The target is 7,8-dihydroneopterin aldolase from Opitutaceae, an enzyme of folate biosynthesis.

Target sequence: MNARIHLRNMAFYGYHGHLTAENALGQRFQIDLTLTTDIARATKTDDLADTVDYVNIYAMCREVVEGAHVKLLETLAGRIMDRVLADFASVQKVEITIRKPSVPLPGVLDHVSLETSKSRE

Starting nanobody: QVKLEESGGGLVQAGGSLRLSCAASGSTSGLSYTGWFRQAPGKEREFVADIFLSSGTTYYADSVKGRFTIYRDNYKNTVYLQMNSLKPEDTAVYYCNAGDRELRQRYWGQGTQVTVSS

Here is the predicted structure of the unmutated complex.
């Protein structure tokens, strides 16, 4: 029995980017996660230990985004997806979107985003 | 508010090992992570590794995975980078970095030179 658990628009301040100015000044990053997880045990036990605790997912995302900076959104996404799969054994697939609403480019747009996913192998 | 002091750099032959230390002093109770960056001549500063002080979780650049290990001494406010199987490509100034998320403040050390001769 699989379910999709969504955490939407988690916003954190980080210093990721390939420009020196981004690494110095920082900016807000917005994260969506969708977790495909097996809930069969939790539906029978009614035990928080048998499901994905979204408080812990949120705290992990905050920790990663507010850590040492990386250059690429792909790297940041990979870290979060790897951490989800390592820490939450019931998660079979993690989908992530990372948005940069204040991206430093010469132009006007709402945001740049990266969307990707990773399945347990 | 926080001072970071690196030590342990030096000259080493390829295949050798070094251990870098980053000692934090001052108002350190708010630090959320400590990590290492490096900068080779003519190149941009790049991420090497970090450790999160609450969870103990570590991340490594692909170029150092399996060779470098970051760890913390819980009692000394010191983070170490054990660097094994060193290559000439690892030659750089290594900078300690730490962040306090509540203050939105990041701190940098002055850097320590690592030189790997072939």
């Amino acid at each position: 029995m699989n379910a999709r658990i969504h955490l939407r628009n988690m916003a954190f301040y980080g210093y990721h980017g390939h420009l020196t100015a981004e690494n110095a000044l920082g900016q807000r990053f917005q994260i969506d996660l969708t977790l495909t997880t097996d809930i069969a045990r939790a539906t029978k036990t009614d035990d928080l230990a048998d499901t994905v605790d979204y408080v812990n997912i949120y705290a992990m995302c905050r920790e990663v985004v507010e850590g040492a900076h990386v250059k690429l959104l792909e790297t940041l996404a990979g870290r979060i997806m790897d951490r989800v799969l390592a820490d939450f054994a019931s998660v079979q697939k993690v989908e992530i979107t990372i948005r940069k609403p204040s991206v430093p480019l010469p132009g006007v747009l709402d945001h740049v985003s990266l969307e990707t996913s990773k399945s347990r192998e | 508010q926080v001072k970071l002091e690196e030590s342990g750099g030096g000259l080493v032959q390829a295949g050798g090992s070094l251990r870098l230390s980053c000692a934090a002093s001052g108002s350190t109770s708010g630090l959320s992570y400590t990590g290492w960056f490096r900068q080779a001549p003519g190149k941009e500063r790049e991420f090497v590794a970090d450790i999160f002080l609450s969870s103990g979780t570590t991340y490594y650049a692909d170029s150092v995975k399996g060779r470098f290990t970051i760890y913390r001494d819980n009692y000394k406010n010191t983070v170490y980078l054990q660097m094994n199987s060193l290559k000439p490509e690892d030659t750089a100034v290594y900078y300690c970095n730490a962040g306090d998320r509540e203050l939105r403040q990041r701190y940098w050390g002055q850097g320590t030179q690592v030189t790997v001769s072939s």

Both chains are numbered sequentially, without an antibody numbering scheme. The target site spans helical residues such as Arg62, Glu63, Glu66, Arg79 and Arg83, a loop from Gly67 to Lys71, and a patch around Tyr15. All structures and outcomes here are model predictions, unverified by experiment. Each variant mutates the best nanobody so far, called the parent sequence.

What happens when p.Tyr59Lys in CDR2 joins p.Arg101Glu and p.Arg106Leu in CDR3?

Prediction: The variant underperforms badly in silico, with no reliable binding mode. In the parent, Tyr59 hydrogen-bonds to target Arg83, Arg101 lies against target Arg62 and Glu66, and Arg106 hydrogen-bonds to target Asn23 and His69. No single mutation can be blamed.

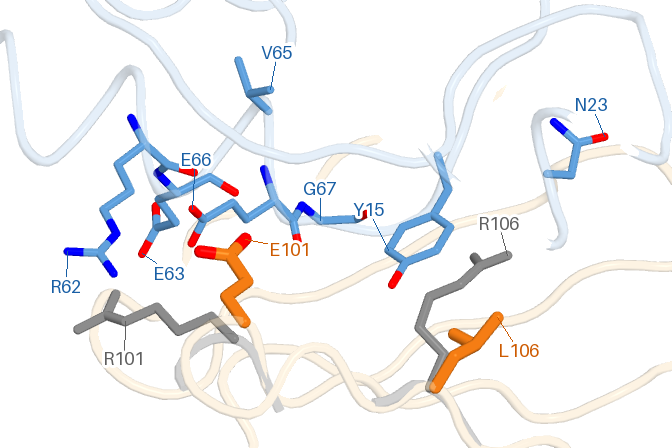
Mutations p.Arg106Leu and p.Arg101Glu overlaid on the parent pose near target Tyr15, Asn23, Arg62 and Glu66, with old side chains gray, new ones orange and target residues blue. Each close-up shows one of several predicted models, with close polar atoms joined by dashes; only those that persist from model to model count as bonds in the text.

How does p.Tyr59Trp fare alone?

Prediction: Predicted affinity is essentially unchanged, so Tyr59 stays. The larger ring keeps target Arg79 and reaches Asp82, but gives up Val64 and the Arg83 hydrogen bond. Gains and losses may cancel.

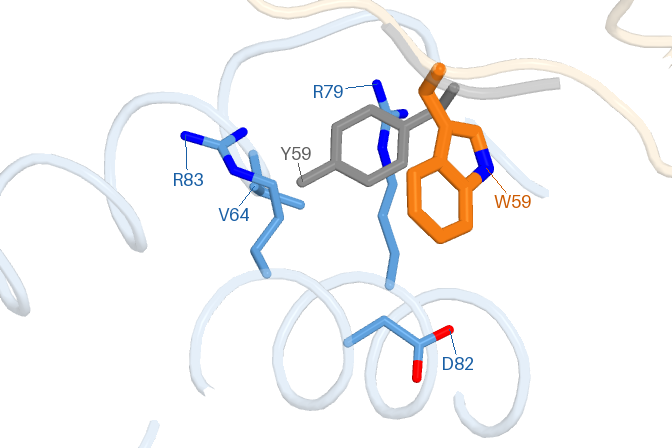
Mutation p.Tyr59Trp beside target Val64, Arg79, Asp82 and Arg83.

What does lengthening a CDR2 acid with p.Asp50Glu do?

Prediction: It is expected to enhance affinity, and Glu50 enters the parent sequence. Glutamate keeps the hydrogen bond to the backbone of target Ala68 and adds a salt bridge with Arg79. That extra reach apparently outweighs the hydrogen bonds that binder Thr57 and Tyr59 lose with target Arg83.

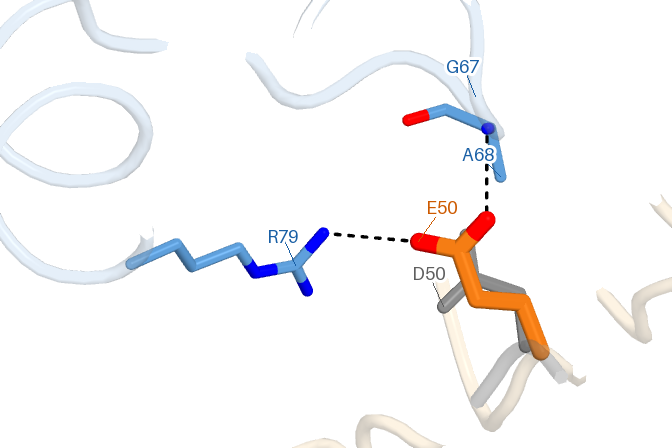
Mutation p.Asp50Glu with target Gly67, Ala68 and Arg79.

What follows from p.Arg106Tyr in CDR3?

Prediction: The mutation is predicted to destabilize the complex severely, leaving no dependable pose. Arginine rests on target Tyr15 and hydrogen-bonds to His69 and the Asn23 backbone. In this background, tyrosine seems unable to replace it.

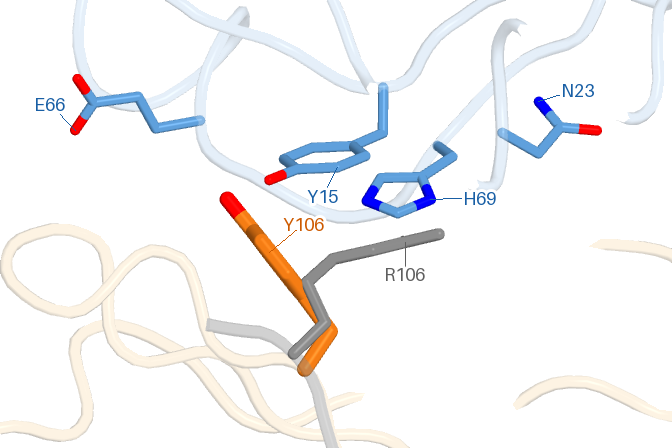
Mutation p.Arg106Tyr near target Tyr15, Asn23 and His69.

How do p.Tyr33Arg in CDR1 and p.Glu50Lys and p.Phe52Tyr in CDR2 act together?

Prediction: Predicted affinity is far lower, and the placement is uncertain. The parent's rings at 33 and 52 cover target Glu63, Gly67 and Ala68. Lys50 would put a positive charge near target Arg79, a plausible but unisolated cause.

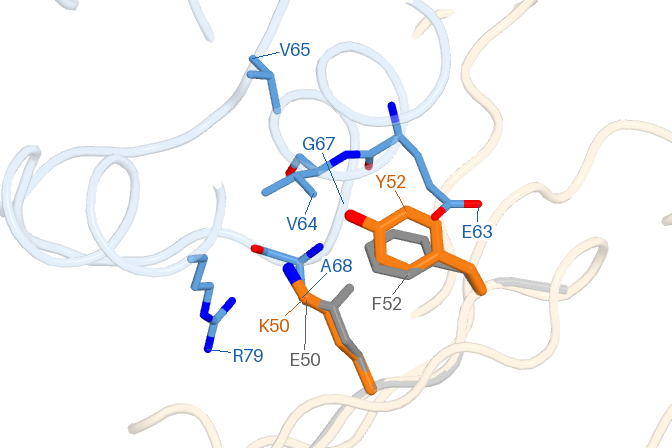
Mutations p.Phe52Tyr and p.Glu50Lys overlaid on the parent pose near target Glu63, Gly67, Ala68 and Arg79.

What is the effect of p.Glu50Leu?

Prediction: A large drop in affinity is expected, with no settled pose. Leucine can neither hydrogen-bond to target Ala68 nor pair with Arg79, suggesting that this position needs a carboxylate.

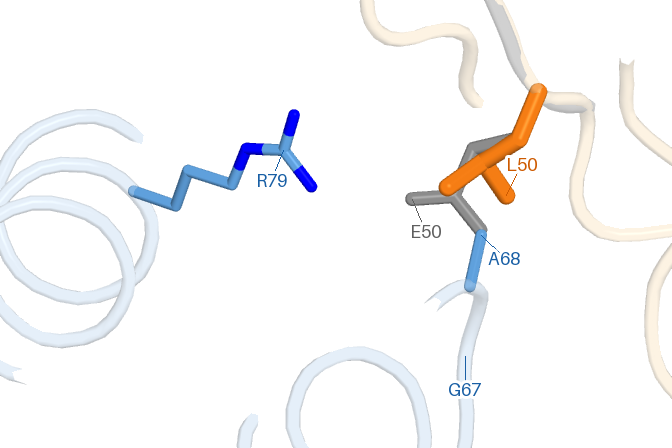
Mutation p.Glu50Leu overlaid on the parent pose near target Ala68 and Arg79.

What comes of combining p.Tyr33Phe, p.Tyr59Trp and p.Arg106Tyr?

Prediction: This variant outperforms the parent in silico, and all three mutations are carried forward. Phe33 adds target Glu66 to its Gly67 and Ala68 contacts, while Trp59 stays against Arg79. Tyr106 lies on target Tyr15, Asn23 and His69, hydrogen-bonding to the histidine's backbone and side chain. Binder Glu102 loses a salt bridge with target Arg62.

Earlier, Trp59 alone was neutral and Tyr106 alone very unfavorable, so context evidently matters. Phe33 is untested alone and cannot take the credit.

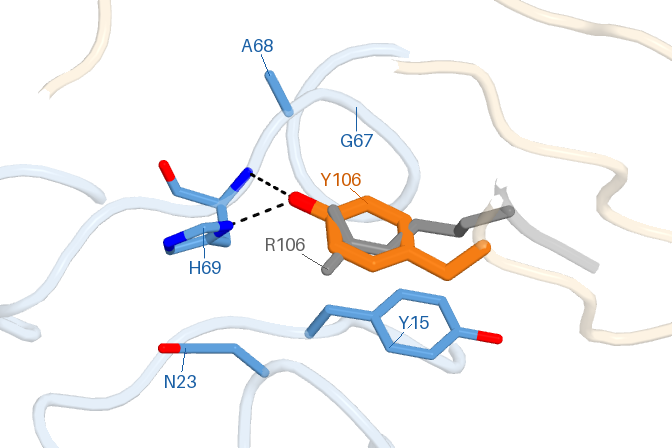
Mutation p.Arg106Tyr among target Tyr15, Asn23 and His69.

What does removing a CDR2 hydroxyl with p.Ser55Ala do?

Prediction: It is expected to reduce affinity sharply, and no credible pose emerges. Serine hydrogen-bonds to target Glu63 and alanine cannot, so this small contact appears important.

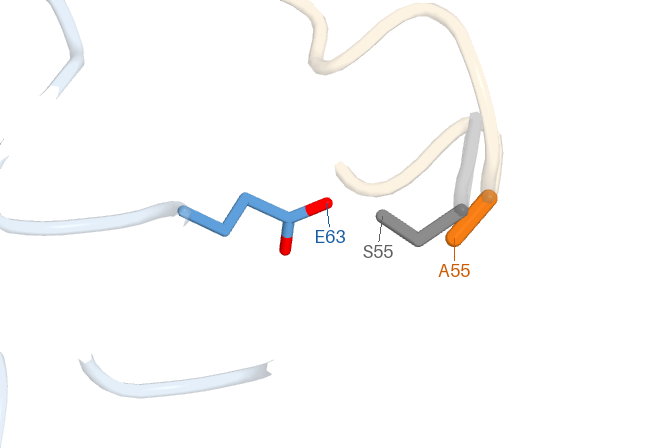
Mutation p.Ser55Ala overlaid on the parent pose beside target Glu63.

How does p.Arg104Lys in CDR3 compare?

Prediction: It performs on a par with the parent in silico, and Arg104 remains. Both residues lean on target Tyr13 and hydrogen-bond to Tyr15 through their own backbone, which probably makes the side chain's tip unimportant.

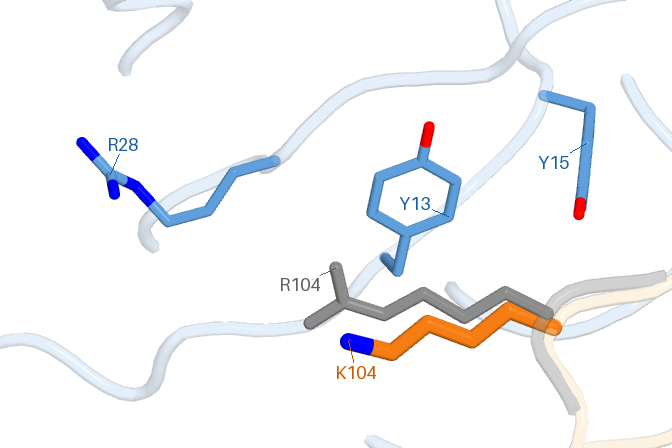
Mutation p.Arg104Lys near target Tyr13, Tyr15 and Arg28.

What if p.Phe52Tyr and p.Ser55Ala accompany p.Asn97Asp in CDR3?

Prediction: The complex is predicted to be strongly destabilized, its geometry unresolved. In the parent, Phe52 touches target Glu63 and Asn97 only grazes Ala68. Losing the Ser55 hydroxyl could suffice, so little is learned about the other two.

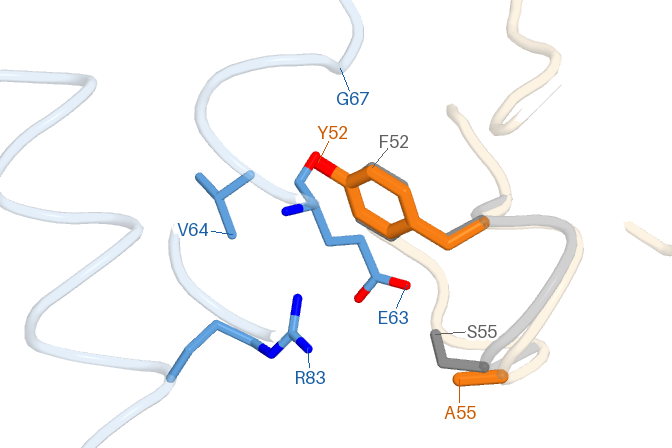
Mutations p.Phe52Tyr and p.Ser55Ala overlaid on the parent pose near target Glu63, Val64 and Gly67.

What happens with p.Phe33Ile in CDR1?

Prediction: The variant falls far below the parent in silico and cannot be placed reliably. Phenylalanine covers target Glu66, Gly67 and Ala68. Glycine leaves backbone exposed, which may suit a flat ring better than a branched chain.

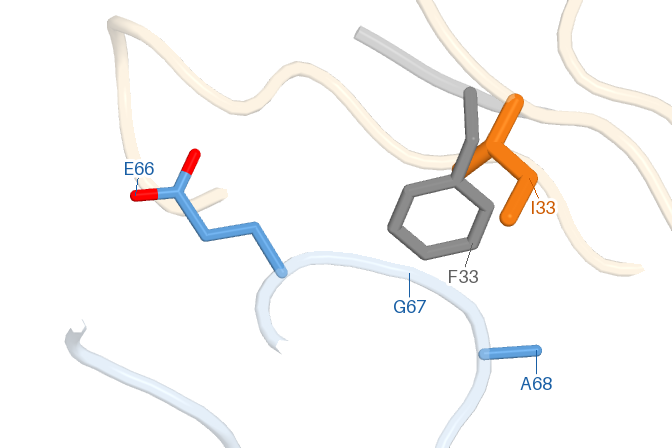
Mutation p.Phe33Ile overlaid on the parent pose at target Glu66, Gly67 and Ala68.

How does p.Thr57Glu in CDR2 fare?

Prediction: Predicted affinity is much lower, without a trustworthy pose. Threonine sits against target Arg83. Glutamate might pair with that arginine, but target Glu63 is also nearby and could repel it.

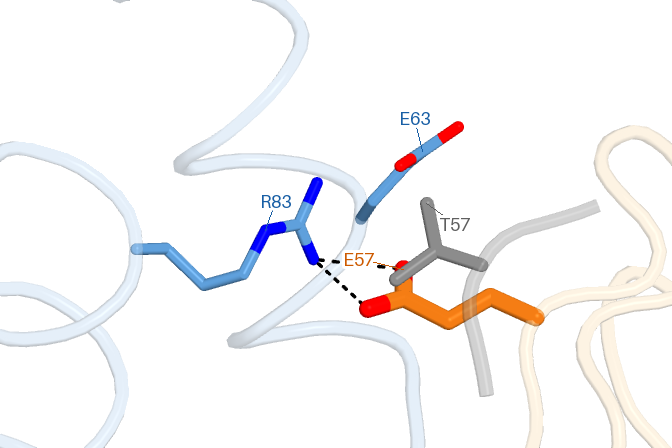
Mutation p.Thr57Glu near target Glu63 and Arg83.

What does removing a CDR3 side chain with p.Arg101Gly do?

Prediction: It is predicted to stabilize the complex, and Gly101 joins the parent sequence. Arginine forms a salt bridge with target Glu66 but sits close to the like-charged Arg62. Glycine only brushes Glu66, and binder Glu102 regains its salt bridge with target Arg62. Relieving repulsion and crowding likely repays the lost pairing.

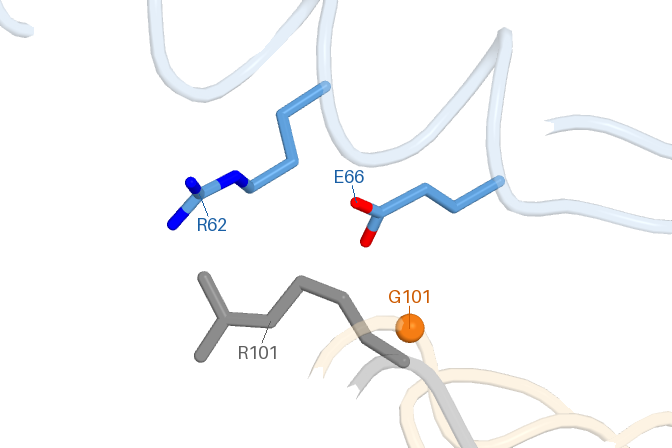
Mutation p.Arg101Gly beside target Arg62 and Glu66.

What results from p.Phe33Asn, p.Trp59Glu and p.Tyr106Lys together?

Prediction: The trio is expected to reduce affinity greatly. Asn33 retains only target Gly67, and Lys106 keeps Tyr15 but loses His69. Glu59 forms a salt bridge with target Arg79 while binder Glu50 loses its own. Shrinking aromatic coverage may be responsible, though the effects cannot be separated.

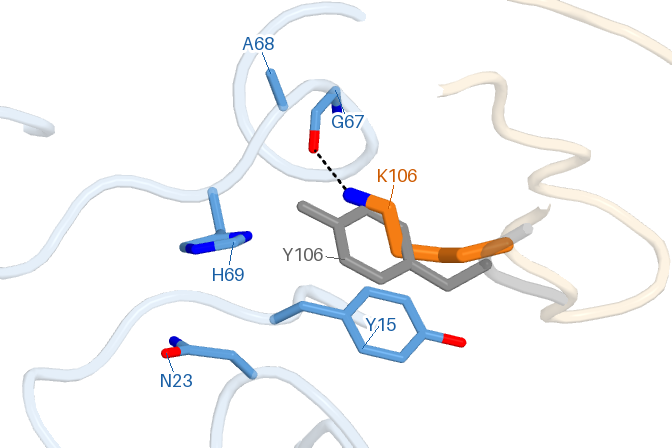
Mutation p.Tyr106Lys near target Tyr15, Asn23 and His69.

What about p.Gly101Lys?

Prediction: Predicted affinity is far lower. Lysine makes fuller contact with target Glu66, but binder Glu102 again loses target Arg62. As with arginine, a long positive side chain here seems to interfere with that pair.

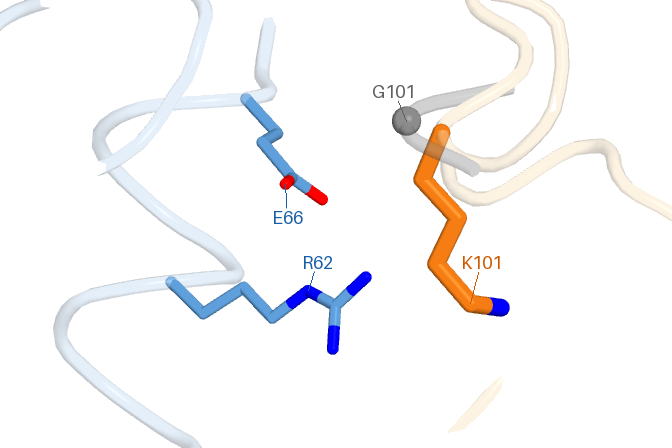
Mutation p.Gly101Lys beside target Arg62 and Glu66.

How does p.Phe33Leu perform?

Prediction: It underperforms heavily in silico, with no well-defined pose. Like isoleucine, leucine is hydrophobic but lacks a ring to lay across target Glu66, Gly67 and Ala68, suggesting that shape matters here.

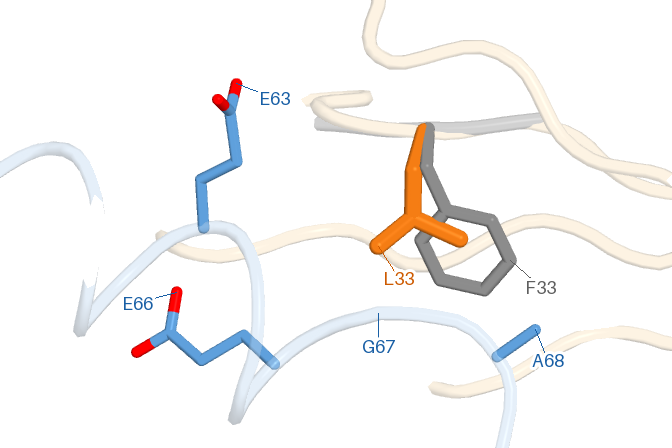
Mutation p.Phe33Leu overlaid on the parent pose at target Glu66, Gly67 and Ala68.

The best design overall carries p.Tyr33Phe, p.Asp50Glu, p.Tyr59Trp, p.Arg101Gly and p.Arg106Tyr. It far outperforms the starting nanobody in silico, and its interface is modelled with confidence.

Final sequence: QVKLEESGGGLVQAGGSLRLSCAASGSTSGLSFTGWFRQAPGKEREFVAEIFLSSGTTWYADSVKGRFTIYRDNYKNTVYLQMNSLKPEDTAVYYCNAGDGELRQYYWGQGTQVTVSS

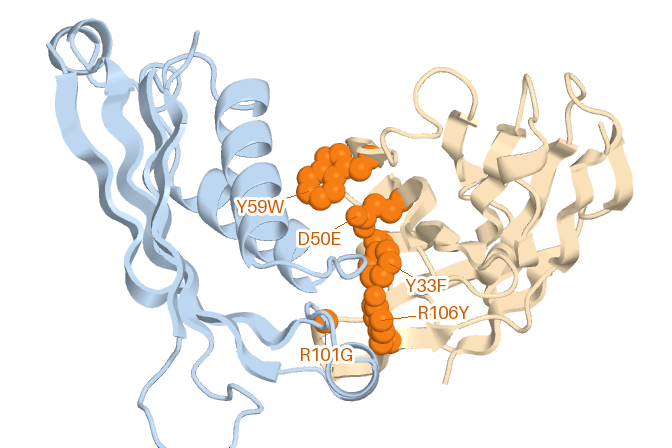
The final complex, with the target pale blue, the binder pale orange and side chains that differ from the start as orange spheres.

For this target, the predictions favor an aromatic ring at binder position 33 over target Glu66 to Ala68, glutamate at 50 bridging Ala68 and Arg79, and a hydroxyl at 55 for Glu63. They favor keeping threonine at 57 against target Arg83, and glycine at 101 so that binder Glu102 can reach target Arg62. Tyrosine at 106 suits target Tyr15 and His69, but is favored only in the company of binder Phe33 and Trp59. Position 104 accepts arginine or lysine. Binder framework residues Phe37, Glu44, Phe47 and Trp108 also contact the target's loop from Ala68 to Lys71, though their importance is untested.

The predictions disfavor branched aliphatic side chains at 33, losing the acid at 50 or the hydroxyl at 55, glutamate at 57, and a long positive side chain at 101.